Client: The target is a LysR-family transcriptional regulator from Bacillota, possibly just one domain of it, with this sequence: MDTRDLRCFRLVYEEGSINKAAGELFITPQGLRRIIRKLEYEFQAVLFERTSTGTIPTEYGDYLYTHSRELLYHMENIK

My starting design is a nanobody: QVKLEESGGGLVQAGGSLRLSCAASGSTFSRMGMGWFRQAPGKEREFVADISKYNDVTYYADSVKGRFTIYRDNYKNTVYLQMNSLKPEDTAVYYCNALADARGLTYWGQGTQVTVSS

Folding the sequences together gives this model.
């Protein structure tokens, strides 16, 4: 897991849409889905649920978002 | 290139209030998540508050919830931290932070000193 993966997660959370977030990142929606699934595997938790109107964070998704700025800061300082 | 400039720090008695400002220049401010961190003498820099770039979703460290409010004004390219019910343990240098998208850079201001006396 690296800081890019978390920043991608944050953008999906804020946009509520994988397609919109992927557009802003200039990557494919499938590529962004792969990044999110990698995080879900690493955290052993589902971060988002798909709905007819978009992408909604799970309870753990909300938790990760709330703490993600601190987590990013600490990850950058380890290196 | 983004430059961040904090202001509004100072000396205040416990129970008082201050509002910090962070002005951004040289960038598209509305495309950045903004936040505040602080560092007390002899301690690690710690997270205080964060505001998202689009929908003004906010998050706070537990130690400041209910007392501090972060908000932004995209027309002025400025993020604010309203600090109420200040305590001596809030004494620190407060840093503004801008988080661009996943491909961009993280930017830090120079900091503004907040000192809360008993």

How does it sit on the target?

Consultant: It has no reliably predicted position. The structures and binding effects we discuss all come from computer prediction, not laboratory measurement. Residues are numbered sequentially along each chain, without an antibody numbering scheme. Every swap is in the nanobody, and each design is compared with the parent sequence, meaning the best one so far.

Client: What does Gly104→Pro do, in the CDR3 loop?

Consultant: With the pose unsettled, Gly104 has no known partner. The modelled interaction gets weaker, so the glycine stays. This design also lacks a dependable pose, leaving no contacts to explain the result, though proline may restrict a loop that needs to bend.

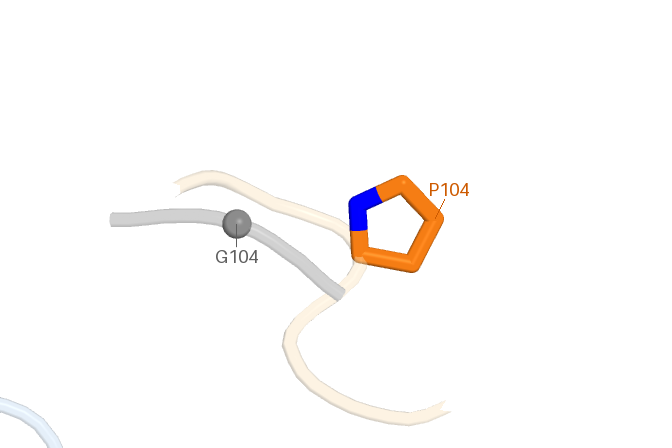
Gly104→Pro, with no target residue near enough to draw; close-ups show old side chains in gray, new ones in orange and target residues in blue. In every panel, a dashed line is a polar contact in that particular model; the description keeps to bonds found in a majority of the models.

Client: And Gly35→Trp in CDR1 together with Asn97→Tyr in CDR3?

Consultant: Neither original residue has contacts we can trust. The pair weakens the modelled interaction and is dropped. The pose remains uncertain. Large rings might crowd this face of the nanobody, but neither swap can be blamed individually.

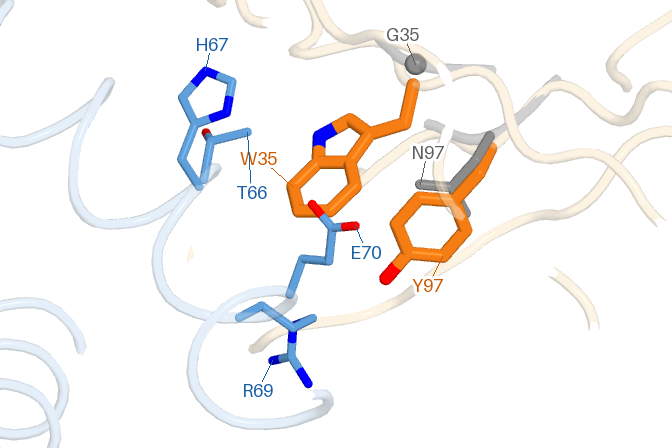
Gly35→Trp and Asn97→Tyr, with target Thr66, His67, Arg69 and Glu70.

Client: What about Leu99→Tyr, also in CDR3?

Consultant: Leu99 likewise has no established partner. The modelled interaction gets stronger, and this becomes the parent sequence. Tyr99 hydrogen-bonds to target Arg10 and rests against both that residue and target Arg69. A flat ring with a hydroxyl probably suits these arginines better than leucine's purely hydrocarbon branch.

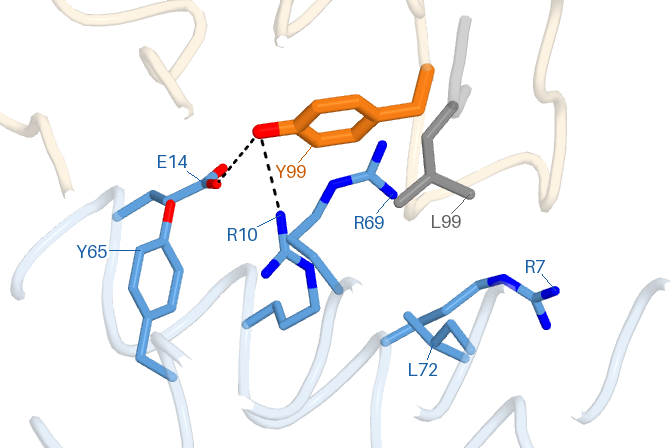
Leu99→Tyr, with target residues including Arg10 and Arg69.

Client: How does Gly104→Ile fare?

Consultant: In the parent sequence, Gly104 just grazes target Arg7. The modelled interaction becomes much weaker, and the swap is discarded. The nanobody no longer has a reliable pose. Since proline also does poorly here, the loop may need glycine's small size or backbone freedom.

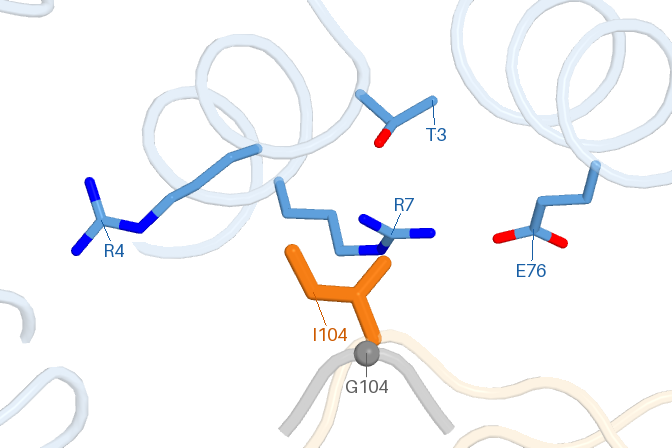
Gly104→Ile overlaid on the parent's pose, with target Thr3, Arg4, Arg7 and Glu76.

Client: Over in CDR2, what happens with Tyr54→Lys?

Consultant: Tyr54 lies against target Glu14 and Glu15, and hydrogen-bonds to target Glu15 and Glu24. The swap strengthens the modelled interaction and joins the parent sequence. Lys54 forms a salt bridge with target Glu15. Matching this acidic patch with a positive charge seems to outweigh both losing the ring and coming close to the like charge of target Lys20.

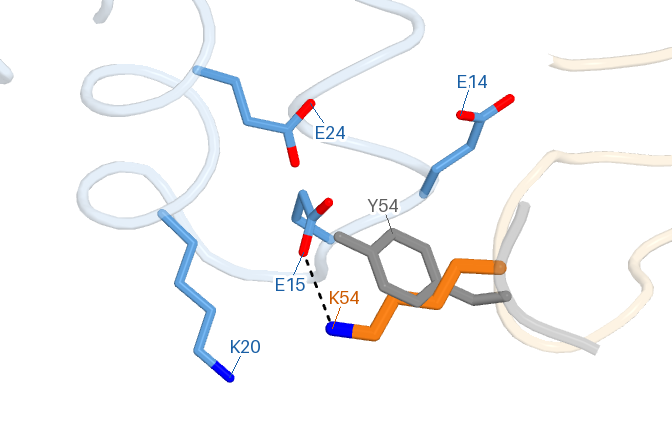
Tyr54→Lys, with target Glu14, Glu15, Lys20 and Glu24.

Client: And Asn55→Arg, next door?

Consultant: Asn55 only brushes target Glu14. The modelled interaction is essentially unchanged, so the parent sequence stands. Arg55 makes no lasting contact with the target, and a charge without a partner presumably adds little.

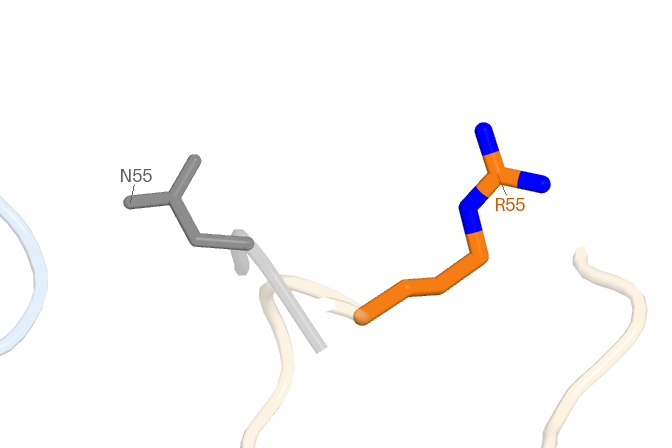
Asn55→Arg, with no target residue within drawing range.

Client: What comes of Lys53→Ser?

Consultant: Lys53 makes salt bridges with target Glu14, Glu15 and Glu24. The modelled interaction weakens sharply, and the lysine is kept. With serine, the pose becomes uncertain. A short, neutral side chain cannot replace those charge pairs, which probably anchor CDR2.

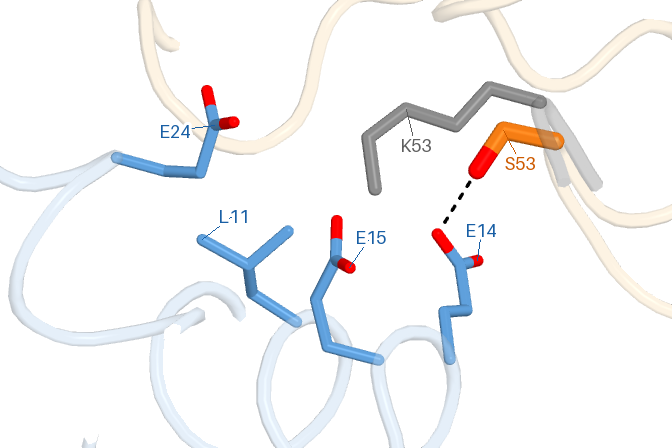
Lys53→Ser, with target Leu11, Glu14, Glu15 and Glu24.

Client: How about Gly33→Val in CDR1 with Ala100→Ser in CDR3?

Consultant: Neither Gly33 nor Ala100 touches the target consistently. Together the swaps give a stronger modelled interaction, and both are carried forward. Val33 lightly touches target Arg10, Glu14 and Tyr65, while Ser100 skims target Arg7.

Other contacts shift too. The nanobody's Ser52 settles against target Tyr65, and its Lys53 gains packing and a backbone hydrogen bond with target Glu14. Meanwhile, its Tyr99 loses the hydrogen bond to target Arg10, and its Phe47 and Asp101 stop packing against target Arg69 and Arg7, respectively. The gain may come from this resettling, but neither swap can be credited alone.

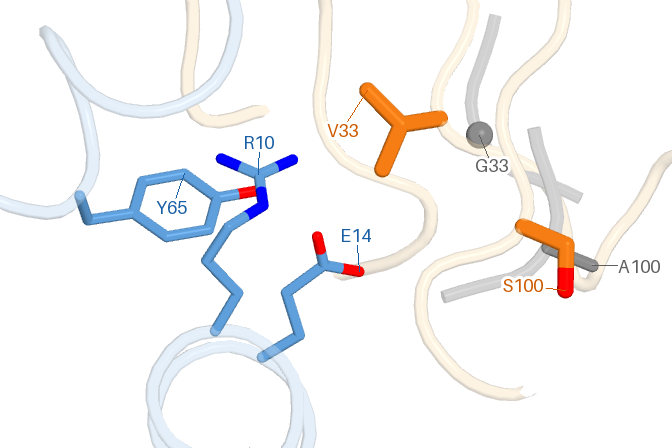
Gly33→Val and Ala100→Ser, with target Arg10, Glu14 and Tyr65.

Client: What does Thr106→Asn do in CDR3?

Consultant: Thr106 makes only glancing contact with target Arg69 and Glu76. Here the modelled interaction grows stronger, giving a new parent sequence. Asn106 hydrogen-bonds to both residues. Its amide can accept a hydrogen bond from arginine and donate one to glutamate, which likely suits this oppositely charged pair.

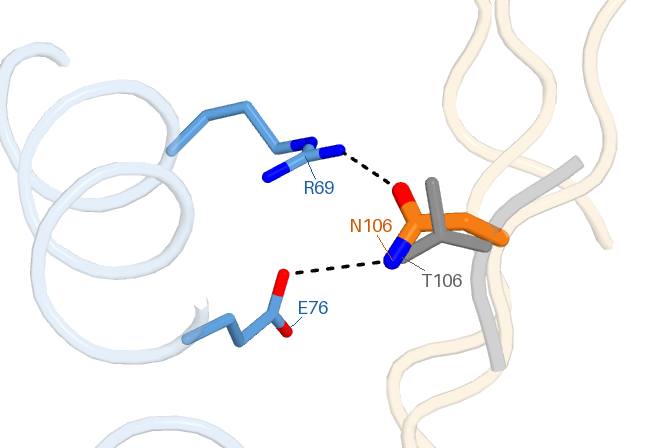
Thr106→Asn, with target Arg69 and Glu76.

Client: And Thr58→Arg in CDR2?

Consultant: Thr58 sits at the edge of target Thr66, hardly touching it. There is no appreciable change in the modelled interaction, and the swap is not adopted. Arg58 finds no stable target partner, suggesting that its side chain lies outside the interface.

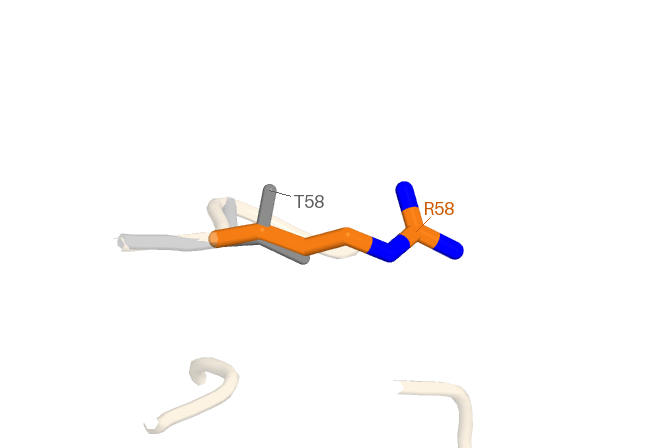
Thr58→Arg, with no target residue close enough to show.

Client: What about Lys53→Gly?

Consultant: Lys53 now lies against target Glu14, hydrogen-bonds to it through the backbone, and forms salt bridges with target Glu15 and Glu24. A far weaker modelled interaction results, so Lys53 remains. As with serine, no dependable pose emerges. Both replacements remove length and charge, which suggests that the acidic patch needs a long, positive side chain here.

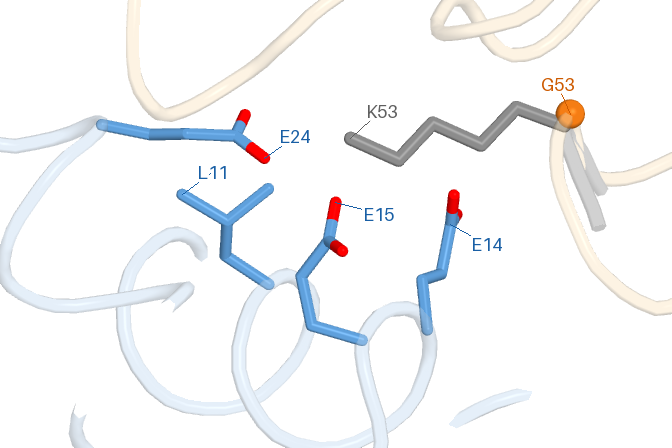
Lys53→Gly overlaid on the parent's pose, with target Leu11, Glu14, Glu15 and Glu24.

Client: How does Arg103→Thr in CDR3 turn out?

Consultant: Arg103 has just a faint contact with target Arg7. The modelled interaction strengthens, and the parent sequence takes the threonine. Thr103 touches that arginine just as lightly, and the nanobody's Lys53 loses its backbone hydrogen bond to target Glu14. The contacts don't account for the gain, though removing a positive charge near target Arg7 may ease repulsion.

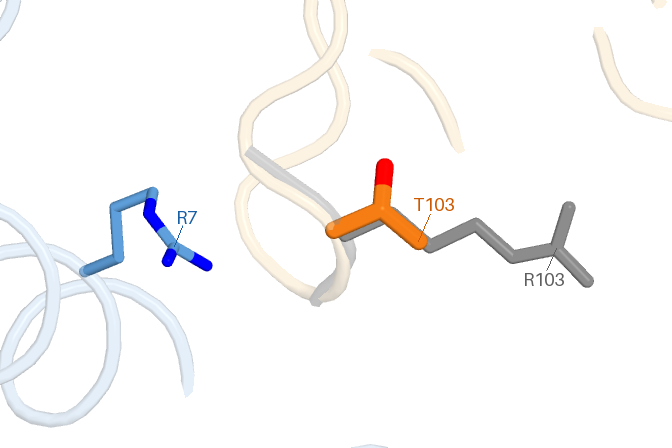
Arg103→Thr, with target Arg7.

Client: Back in CDR2, what of Ser52→Gly?

Consultant: Ser52 rests against target Tyr65. This design has a weaker modelled interaction and is set aside. Gly52 scarcely reaches the ring, so even serine's small side chain appears to provide useful packing.

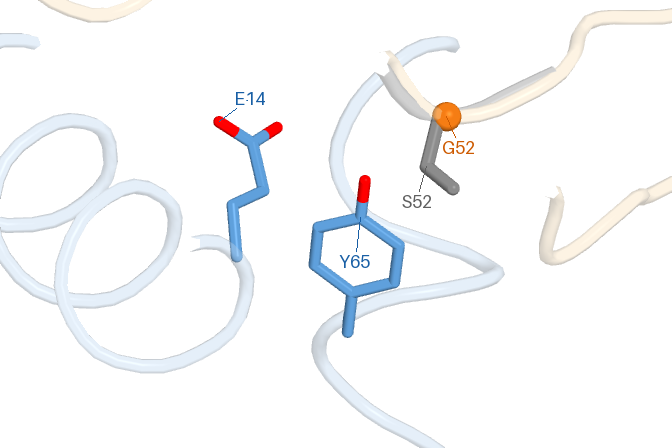
Ser52→Gly, with target Glu14 and Tyr65.

Client: And Asp50→Tyr in the same loop?

Consultant: Asp50 is packed against target Arg69. The modelled interaction gets much weaker, so the aspartate stays. Tyr50 does make contacts, hydrogen-bonding to the backbone of target Tyr65 and Thr66 and pressing against target Thr66 and Arg69. However, the nanobody's Lys54 trades its salt bridge with target Glu15 for a hydrogen bond to the backbone of target Glu14, and its Tyr59 loses a hydrogen bond to target His67. The bulky ring probably displaces CDR2, and losing a negative charge beside the arginine may add to the cost.

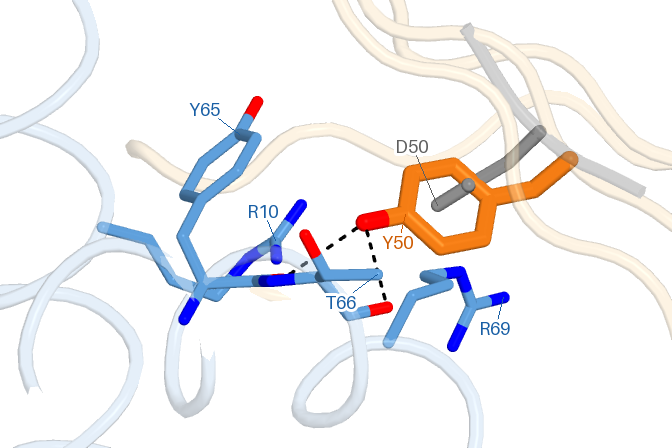
Asp50→Tyr, with target Arg10, Tyr65, Thr66 and Arg69.

Client: What happens with Asn55→Lys?

Consultant: In this parent sequence, Asn55 has no persistent target contact. The swap leaves the modelled interaction weaker and is not kept. Lys55 grazes target Tyr13 and Pro57, and the nanobody's Lys53 regains its backbone hydrogen bond to target Glu14. These contacts don't explain the decline. Neither lysine nor arginine finds an acidic partner from this position.

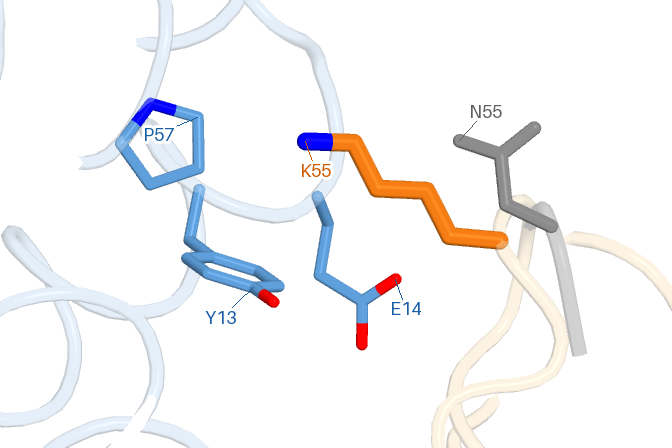
Asn55→Lys, with target Tyr13, Glu14 and Pro57.

Client: And Lys54→Phe?

Consultant: Lys54 holds a salt bridge with target Glu15. With phenylalanine the modelled interaction gets weaker, so the lysine is retained. Phe54 makes only slight contact with target Glu14 and Glu15. Lysine does better than both aromatic residues seen here, which points to charge as the useful feature.

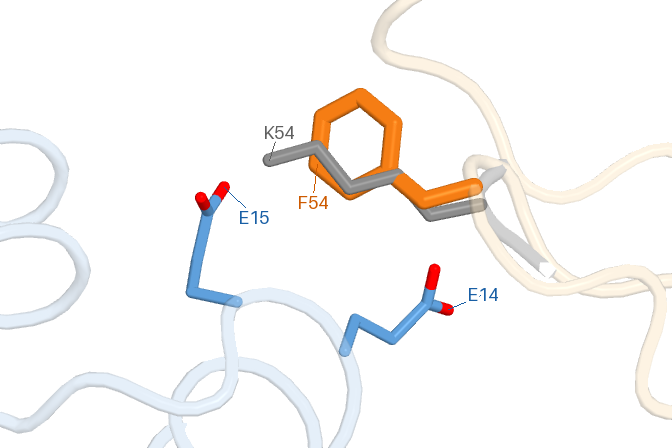
Lys54→Phe, with target Glu14 and Glu15.

Client: Which design is best overall?

Consultant: The one combining Gly33→Val, Tyr54→Lys, Leu99→Tyr, Ala100→Ser, Arg103→Thr and Thr106→Asn: QVKLEESGGGLVQAGGSLRLSCAASGSTFSRMVMGWFRQAPGKEREFVADISKKNDVTYYADSVKGRFTIYRDNYKNTVYLQMNSLKPEDTAVYYCNAYSDATGLNYWGQGTQVTVSS

Its modelled interaction is far stronger than the starting design's, and its interface is predicted with confidence.

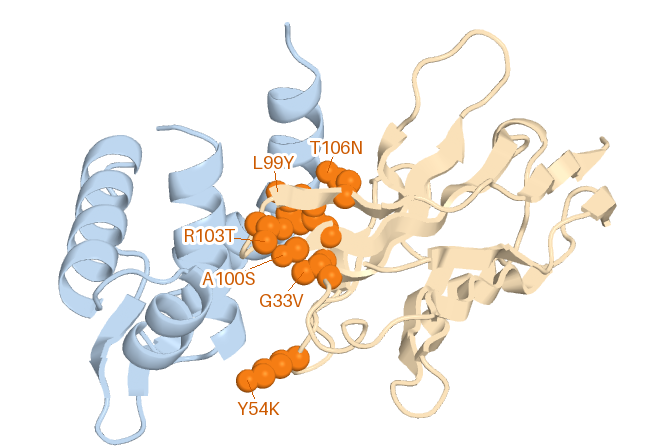
The final complex, with the target in pale blue, the nanobody in pale orange and side chains that differ from the start as orange spheres.

Client: So what does this target want from a binder?

Consultant: The predictions favor matching the charged patches on its helices. For the acidic patch, that means long, positive side chains in CDR2: Lys53 pairs with target Glu14, Glu15 and Glu24, and Lys54 with target Glu15.

The target's arginines suit aromatic, polar and acidic partners. In the final design, the nanobody's Tyr99 packs against target Arg7, Arg69 and Leu72 and hydrogen-bonds to target Glu76. Its Asn106 links target Arg69 and Glu76, while its Asn97 and Asp50 also meet that arginine. Its Asp101 forms a salt bridge with target Arg10, despite lying near target Glu14, and the backbone of its Asp101 and Ala102 hydrogen-bonds to target Arg7.

Close packing completes the interface. The nanobody's Ser52 and Val57 sit against target Tyr65, and its Tyr59 against target Thr66 and His67. From the framework, Phe47 meets target Glu70, while Phe37, Trp108 and a hydrogen bond from Arg45 engage target Tyr73, although no swap probes these framework contacts.

On the nanobody, the predictions argue against stripping the charge from 53 or 54, removing the side chain at 52, putting a bulky ring at 50, or enlarging 35 and 97 together. They favor keeping glycine at 104, and show no benefit from positive charge at 55 or 58, where it has nothing to pair with.